Scientist: The target is the bacterial sulfur reduction protein DsrE: MAGKFCVSITNSQKDPDKVTVGFVVANAALGSEKDTMVFLSTDGVWAAVPGEAEKLNVGEPFAPLKDLMDKFVAGGGKILVCNPCLRFRKINPEKLIPGAVAAGGAALVEFLADGTPCISY

The starting nanobody, numbered sequentially along its chain, is: QVQLVESGGGLVQPGGSLRLSCVASGFTFSSSFNVDMGWFRQAPGKEREGLSRIDLFLDGVTSYSDSVKGRFTISRDNAKNTVYLQMNSLKPEDTAVYYCARFKNAYFEADAVDYWGQGTQVTVSS

Structure prediction before any mutation:
Amino acid sequence: MAGKFCVSITNSQKDPDKVTVGFVVANAALGSEKDTMVFLSTDGVWAAVPGEAEKLNVGEPFAPLKDLMDKFVAGGGKILVCNPCLRFRKINPEKLIPGAVAAGGAALVEFLADGTPCISY
Amino acid sequence: QVQLVESGGGLVQPGGSLRLSCVASGFTFSSSFNVDMGWFRQAPGKEREGLSRIDLFLDGVTSYSDSVKGRFTISRDNAKNTVYLQMNSLKPEDTAVYYCARFKNAYFEADAVDYWGQGTQVTVSS
């Protein structure tokens, strides 16, 4: 049974460096064969809006954010997005990028409940 | 050795209903995070078409293709390691071989499937 890992990302438009590093770490967790969730909340939810990740590239030495996110989803990672945070920003939770699902805190708490490590950006 | 075994196919009249089942072995739904289940179909001379997908970890998270939304319902019973497809209001155009599939990631595409069932024939005709 694979270990679990969580990356909580609260910054994207306000600090694109953090969302990029968050996904670098999330991909590293997948590479270490961890069941990995990325939880996007507050400003972080913008990364799951179609077209937005392309505006948040920080440049070399980092790969483009969209490429990091695509790799994460293709690798079996799951992206959960804070639904109240989306509603507060008037973002339609049914029009997120492929591989991202709007959810409430119960799904996050369930994933973390047995001591799952979580790092925040 | 993951195996997916479909059942419940057959002949049905237009407007009728049919329920497909897929029993999985070689992995356990209740301990799955990175894999999900779904249904595809293939009509003669056509490419496989994704129909529906259900998340094995998140409750109530499902996806449907436009061609079946509103008529087909995917569900699961994790204790029985089984996924279902309830097909209502069947049309002759629904005639196809129906395949159970396991997804290795969250994309809803054939490229995301790592294991296929053998298929079960559904025929909708008078």
């Amino acid at each position: 049974m694979a270990g679990k890992f969580c990356v909580s990302i609260t910054n994207s438009q306000k600090d694109p460096d953090k969302v990029t590093v968050g996904f670098v770490v999330a991909n590293a967790a997948l590479g270490s064969e961890k069941d990995t969730m990325v939880f996007l909340s507050t400003d972080g939810v913008w990364a799951a809006v179609p077209g937005e990740a392309e505006k948040l590239n920080v440049g070399e030495p980092f790969a483009p954010l969209k490429d990091l996110m695509d790799k994460f989803v293709a690798g079996g990672g799951k992206i959960l997005v804070c639904n109240p945070c989306l509603r507060f920003r008037k973002i339609n939770p049914e029009k997120l990028i492929p591989g991202a699902v709007a959810a409430g805190g119960a799904a996050l708490v369930e994933f973390l409940a047995d001591g799952t490590p979580c790092i925040s950006y | 050795q993951v195996q997916l075994v479909e059942s419940g196919g057959g002949l049905v009249q237009p407007g009728g209903s049919l329920r497909l089942s897929c029993v999985a072995s070689g992995f356990t739904f209740s301990s799955s995070f990175n894999v999900d289940m779904g249904w595809f179909r293939q009509a003669p001379g056509k490419e496989r078409e994704g129909l529906s997908r259900i998340d094995l970890f998140l409750d109530g998270v499902t996806s449907y293709s436009d061609s079946v939304k509103g008529r087909f319902t995917i569900s699961r019973d994790n204790a029985k390691n089984t996924v279902y497809l309830q097909m209502n209001s069947l049309k002759p155009e629904d005639t196809a071989v129906y395949y159970c599939a396991r997804f290795k990631n969250a994309y809803f595409e054939a490229d995301a499937v790592d294991y296929w069932g053998q298929g079960t024939q559904v025929t909708v005709s008078s």

Colleague: Every structure and outcome here comes from a model's prediction, and none from an experiment.

Scientist: What happens with p.Ser32Arg/p.Asn34Phe/p.Asp55Tyr, in the binder's CDR1 and CDR2 loops?

Colleague: Predicted affinity is higher, so this design becomes the parent. Ser32 has no steady contact, whereas Arg32 meets target Met1 and forms a salt bridge with Asp114. Phe34 trades the asparagine's hydrogen bond to target Asp35 for packing across Asp35, Thr36, Lys78 and Phe111. Tyr55 gives up a salt bridge with target Lys78 and rests on Val101. The pose shifts: binder Phe33 loses contacts, while binder Phe57 reaches target Lys78 and framework Lys69 pairs with target Glu94. Aromatic packing may help, but no single mutation can take the credit.

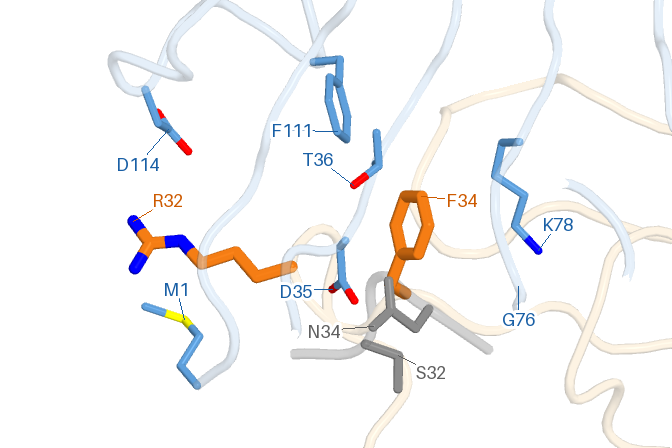
The p.Asn34Phe/p.Ser32Arg sites near target Met1, Asp35, Phe111 and Asp114, with the old binder overlaid on the new pose, old side chains gray, new ones orange and target residues blue. Throughout, dashed lines are the polar contacts of just the one model drawn; the description keeps to bonds found in a majority of the models.

Scientist: And p.Arg32Gly/p.Asp36Thr/p.Ala106Ser, in CDR1 and CDR3?

Colleague: That design is far less likely to bind, by the model, which cannot place it reliably. In the parent, Arg32 and Asp36 form salt bridges with target Asp114 and Lys78, and Ala106 lies against target Gly99. Removing both charges could be costly, though the mutations cannot be separated here.

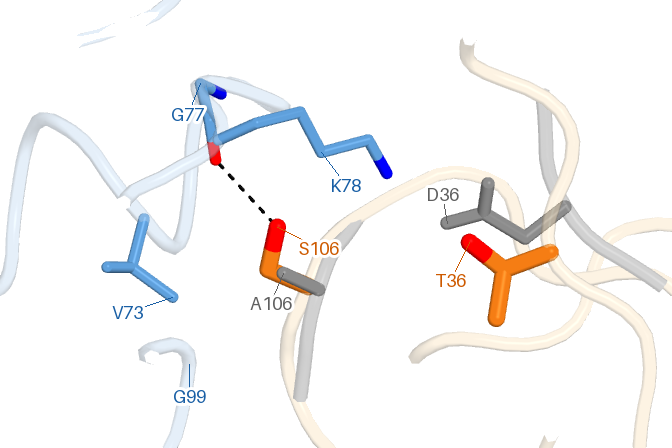
The p.Ala106Ser/p.Asp36Thr sites beside target Lys78 and Gly99.

Scientist: How does p.Phe34Tyr/p.Arg53Lys/p.Tyr55Phe fare?

Colleague: Predicted affinity is much lower, with no dependable pose. The mutations add a hydroxyl to the ring near target Phe111 and remove one from the ring on target Val101. In CDR2, Lys53 keeps the positive charge that Arg53 holds near target Lys78. Burying the new hydroxyl might be unfavorable, but that is an inference.

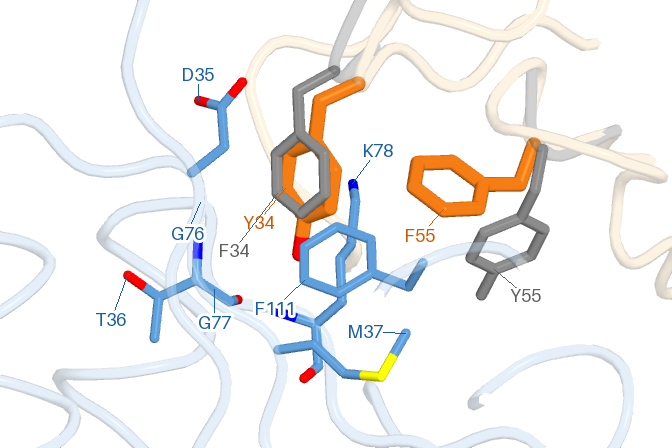
The p.Phe34Tyr/p.Tyr55Phe sites overlaid on the parent's pose, near target Asp35, Lys78 and Phe111.

Scientist: What about p.Phe34Tyr/p.Val61Trp/p.Tyr107Ile, one in each loop?

Colleague: It is expected to be a far weaker binder, and its placement is uncertain. Besides repeating Tyr34, it enlarges Val61, which only grazes target Val101. It also removes Tyr107, which covers target Val73, Ala74 and Pro98 and hydrogen-bonds to the Asp70 backbone. Isoleucine's side chain cannot make that bond, though any of these mutations could be responsible.

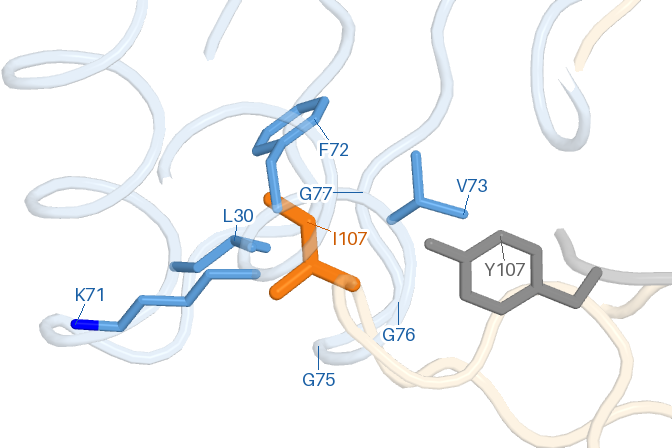
The p.Tyr107Ile site overlaid on the parent's pose, near target Phe72 and Val73.

Scientist: What does p.Arg53Glu/p.Phe57Trp/p.Tyr107Phe do?

Colleague: It is predicted to diminish binding sharply. Glu53 might be expected to relieve repulsion with target Lys78, yet no reliable pose emerges. Tryptophan may fit poorly where binder Phe57 meets target Lys78 and Phe111, and Phe107 lacks tyrosine's hydrogen-bonding hydroxyl. The charge reversal cannot be judged on its own.

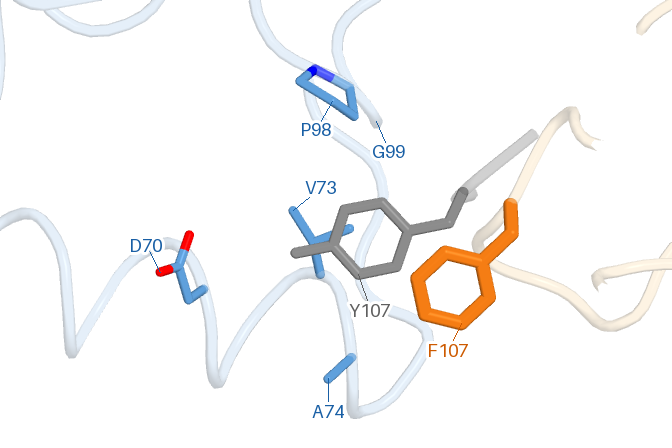
The p.Tyr107Phe site with target Asp70, Val73, Ala74 and Pro98.

Scientist: And p.Phe34His alone?

Colleague: Predicted affinity is much lower, and the model cannot settle on a pose. This isolates the binder ring that spans target Asp35, Thr36, Lys78 and Phe111. Histidine is aromatic too, but smaller and more polar, which suggests that this patch prefers a fully hydrophobic ring.

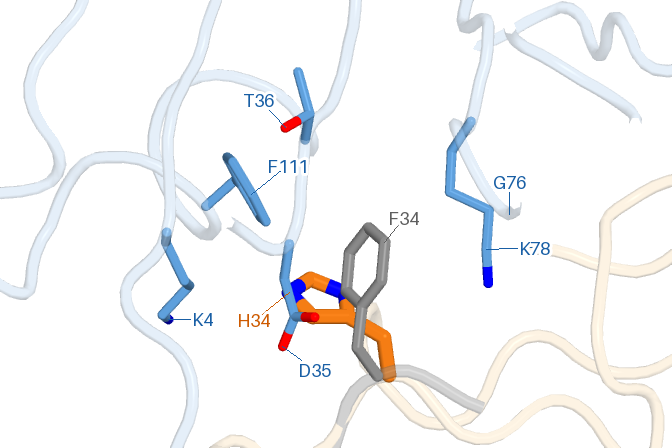
The p.Phe34His site among target Asp35, Thr36, Lys78 and Phe111.

Scientist: How about p.Arg32Gly/p.Asp59Asn/p.Asp111Ser?

Colleague: Predicted affinity is essentially unchanged, and the parent stays. Gly32 loses the contacts with target Met1 and Asp114. In CDR2, Asn59 brushes target Glu110 as the aspartate does, and binder position 111 in CDR3 has no steady contact either way. The Arg32 salt bridge therefore looks dispensable, shifting suspicion in the earlier Gly32 design toward its other mutations.

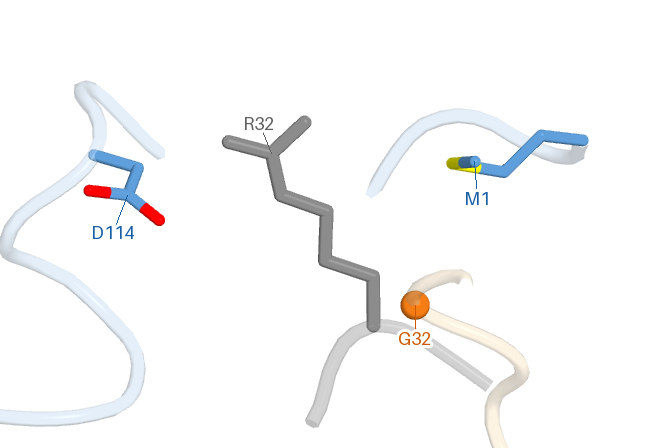
The p.Arg32Gly site with target Met1 and Asp114.

Scientist: What comes of p.Arg32Tyr/p.Lys104Asn/p.Ala106Met?

Colleague: The design is far inferior by the score, with no trustworthy pose. Arg32's salt bridge goes again, and Lys104 in CDR3 only skims target Gly76 in the parent. Ala106 sits against target Gly99, where a long methionine might not fit, although this design does not isolate that effect.

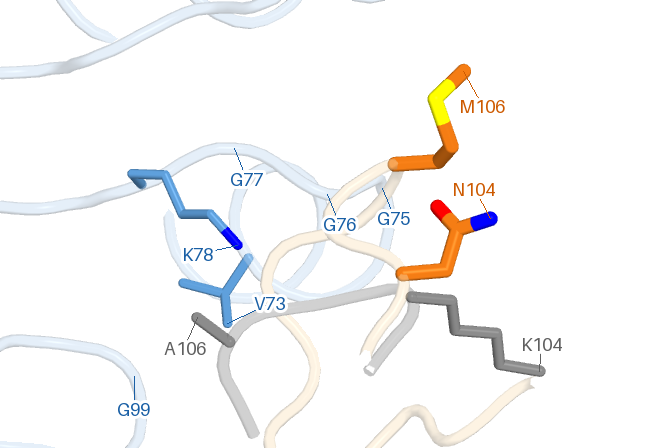
The p.Ala106Met/p.Lys104Asn sites overlaid on the parent's pose, near target Gly76 and Gly99.

Scientist: What about p.Phe57Asn, in CDR2?

Colleague: It is expected to be a weaker binder. Phe57 lies against target Lys78 and Phe111, whereas Asn57 makes only a glancing contact with target Glu110. A small polar amide probably cannot replace a ring that covers both lysine's hydrocarbon stem and another aromatic side chain.

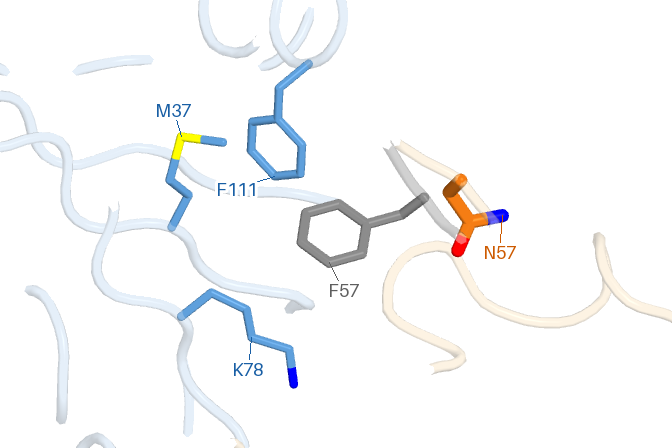
The p.Phe57Asn site with target Met37, Lys78 and Phe111.

Scientist: And p.Arg32Tyr/p.Asp59Asn/p.Asn105Met?

Colleague: By the model, it is much less likely to bind, and its pose is unresolved. Losing Arg32 and gaining Asn59 are tolerated in an earlier design, which points toward Tyr32 or Met105. In the parent's CDR3, Asn105 touches target Ala74 and hydrogen-bonds to its backbone, a role that suits an amide better than methionine.

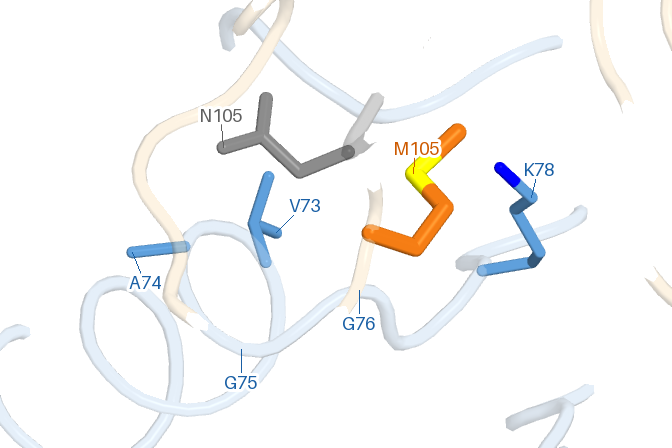
The p.Asn105Met site overlaid on the parent's pose, near target Val73 and Ala74.

Scientist: What does p.Ala106Asp do by itself?

Colleague: It is predicted to diminish binding greatly, leaving no credible pose. Alanine presents just a methyl group to target Gly99. Aspartate adds bulk and a charge that is costly to shield from water, and either could be unwelcome so near the target's backbone.

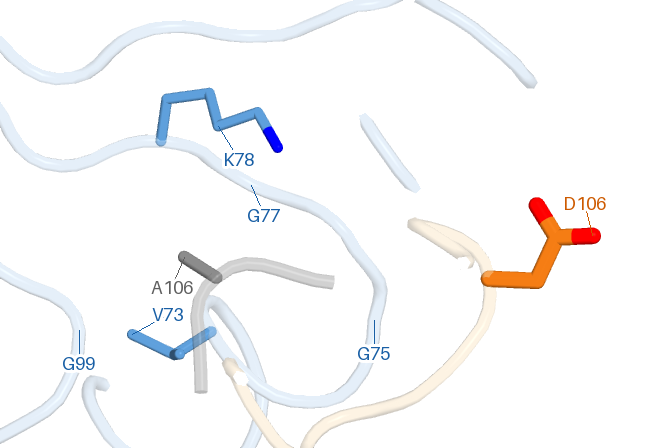
The p.Ala106Asp site overlaid on the parent's pose, near target Gly77 and Gly99.

Scientist: How does p.Tyr55Asp/p.Asp59Pro/p.Ala106Gly compare?

Colleague: Predicted affinity is far lower, and the binder cannot be placed with confidence. It loses the ring on target Val101 and the methyl on target Gly99, so reduced packing is a plausible cause. Proline replaces a residue that hardly reaches target Glu110, and its own effect is hidden here.

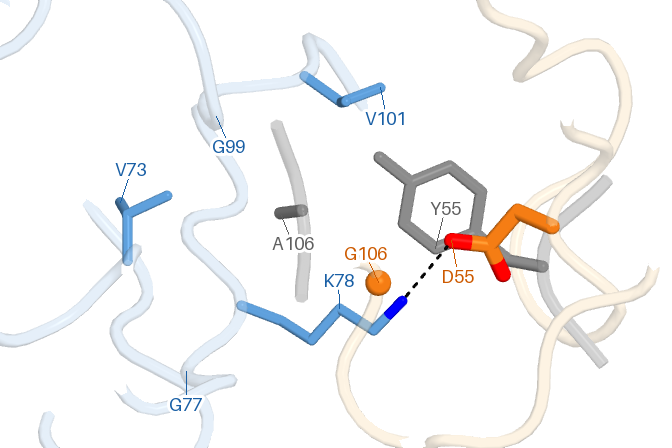
The p.Ala106Gly/p.Tyr55Asp sites with target Lys78, Gly99 and Val101.

Scientist: What about p.Phe34Arg/p.Arg53Trp/p.Asp59Tyr?

Colleague: This one is much inferior by the score, without a reliable pose. Arg34 puts a positive charge where the parent's ring meets target Lys78 and Phe111, which could cause repulsion and spoil packing. The large aromatics replacing Arg53, near target Lys78, and Asp59, near target Glu110, may also contribute.

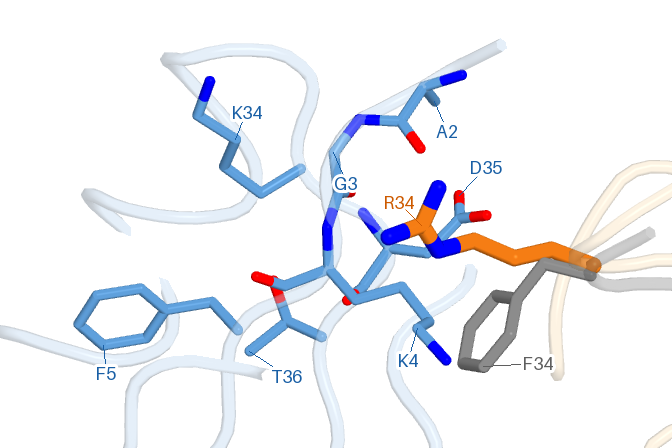
The p.Phe34Arg site overlaid on the parent's pose, near target Lys4, Lys34 and Asp35.

Scientist: And p.Asp59Pro alone?

Colleague: It is predicted to boost binding, and this design becomes the parent. Where Asp59 only grazes target Glu110, Pro59 rests against it. Proline may add nonpolar contact and steady CDR2. It also removes a negative charge near the glutamate, but Asn59 does that too, in combinations showing no gain. The earlier Pro59 design thus probably suffers from its accompanying mutations.

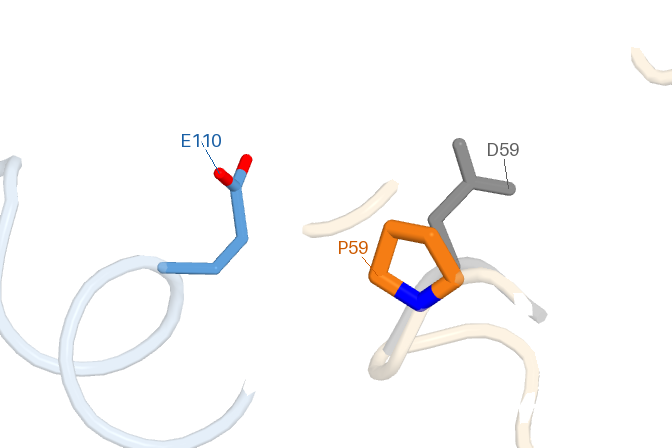
The p.Asp59Pro site beside target Glu110.

Scientist: What happens with p.Val61Thr/p.Ala106Ser/p.Tyr107Gly?

Colleague: A far weaker binder is expected, with its placement in doubt. In this parent, Val61 contacts target Val101, Ala106 meets target Gly99, and Tyr107 covers target Val73, Ala74 and Pro98. Threonine and serine add polarity, while glycine removes the whole ring and loosens the loop. That last change seems the likeliest cause, but it is not isolated.

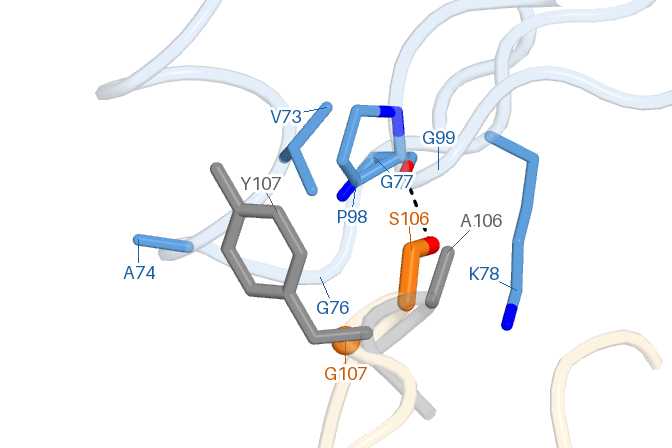
The p.Ala106Ser/p.Tyr107Gly sites with target Val73, Ala74, Pro98 and Gly99.

Scientist: How about p.Asp36Glu?

Colleague: Predicted affinity is much lower, and no convincing pose remains. Asp36 forms a salt bridge with target Lys78. Glutamate keeps the charge but adds a methylene, so side-chain length appears to matter here. This also makes Thr36 a plausible culprit in its earlier design.

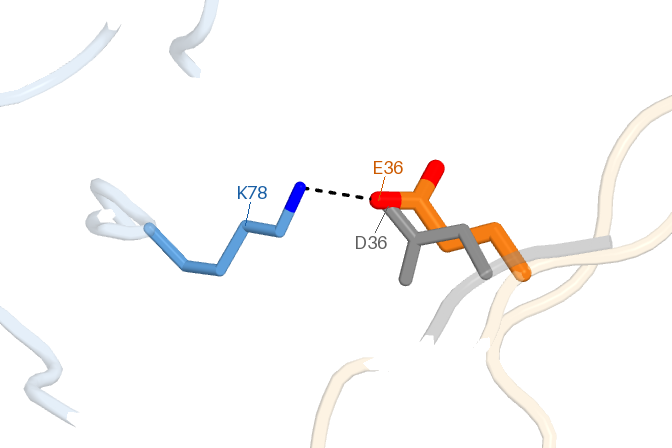
The p.Asp36Glu site beside target Lys78.

Scientist: What does p.Phe29Leu/p.Tyr55Asp/p.Ala106Gly give?

Colleague: The design is far less likely to bind, by the model, and its pose is uncertain. Phe29 in CDR1 has no steady target contact, though it could support the loop. The other mutations again remove side chains that meet target Val101 and Gly99. The repeated loss implicates that pair without distinguishing between them.

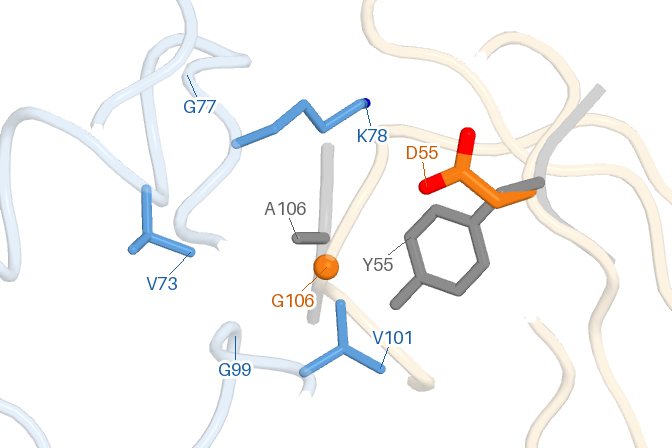
The p.Ala106Gly/p.Tyr55Asp sites overlaid on the parent's pose, near target Gly99 and Val101.

Scientist: And p.Gly60Asp/p.Ala106Ser/p.Glu109Asp, in CDR2 and CDR3?

Colleague: Predicted affinity is higher, making this the new parent. Ser106 lies against target Gly99 as alanine does, and binder positions 60 and 109 have no steady contact before or after. Elsewhere, binder Leu58 gains contact with target Met37. These contacts do not reveal which mutation helps, but serine is evidently tolerated here, so the earlier Ser106 designs probably suffer from other changes.

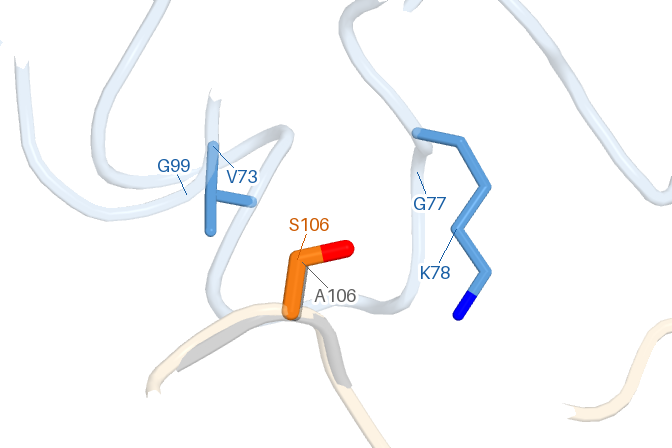
The p.Ala106Ser site with target Val73, Gly77, Lys78 and Gly99.

Scientist: Which design is best overall?

Colleague: That last one, which is far superior to the start by the score, although its predicted interface is only moderately confident. It carries p.Ser32Arg/p.Asn34Phe/p.Asp55Tyr/p.Asp59Pro/p.Gly60Asp/p.Ala106Ser/p.Glu109Asp.

Its sequence is: QVQLVESGGGLVQPGGSLRLSCVASGFTFSSRFFVDMGWFRQAPGKEREGLSRIYLFLPDVTSYSDSVKGRFTISRDNAKNTVYLQMNSLKPEDTAVYYCARFKNSYFDADAVDYWGQGTQVTVSS

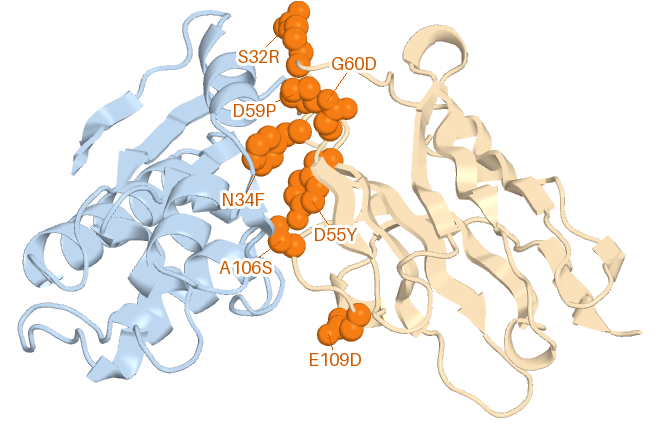
The whole final complex, with the target pale blue, the binder pale orange and side chains that differ from the start as orange spheres.

Scientist: So what does this target want from a binder?

Colleague: The predictions favor hydrophobic rings at binder positions 34 and 57, both against target Lys78 and Phe111, with a short acidic Asp36 pairing with that lysine. In CDR2, they favor proline at 59 against target Ala107 and Glu110. The best design also sets Leu58 on target Met37, Leu80, Ala107 and Phe111, Tyr55 and Val61 on target Val101, and framework Lys69 against target Glu94, though none of these is tested alone.

In CDR3, the predictions favor a small, uncharged alanine or serine at 106 against target Gly99. Less directly, they support keeping Asn105 by target Ala74 and Tyr107 over target Val73, Ala74 and Pro98.

They most clearly disfavor histidine at binder position 34, asparagine at 57, a longer acid at 36 and aspartate at 106. On evidence from combined mutations only, they also argue against tyrosine or arginine at 34, methionine or glycine at 106, and removing the rings at 55 and 107.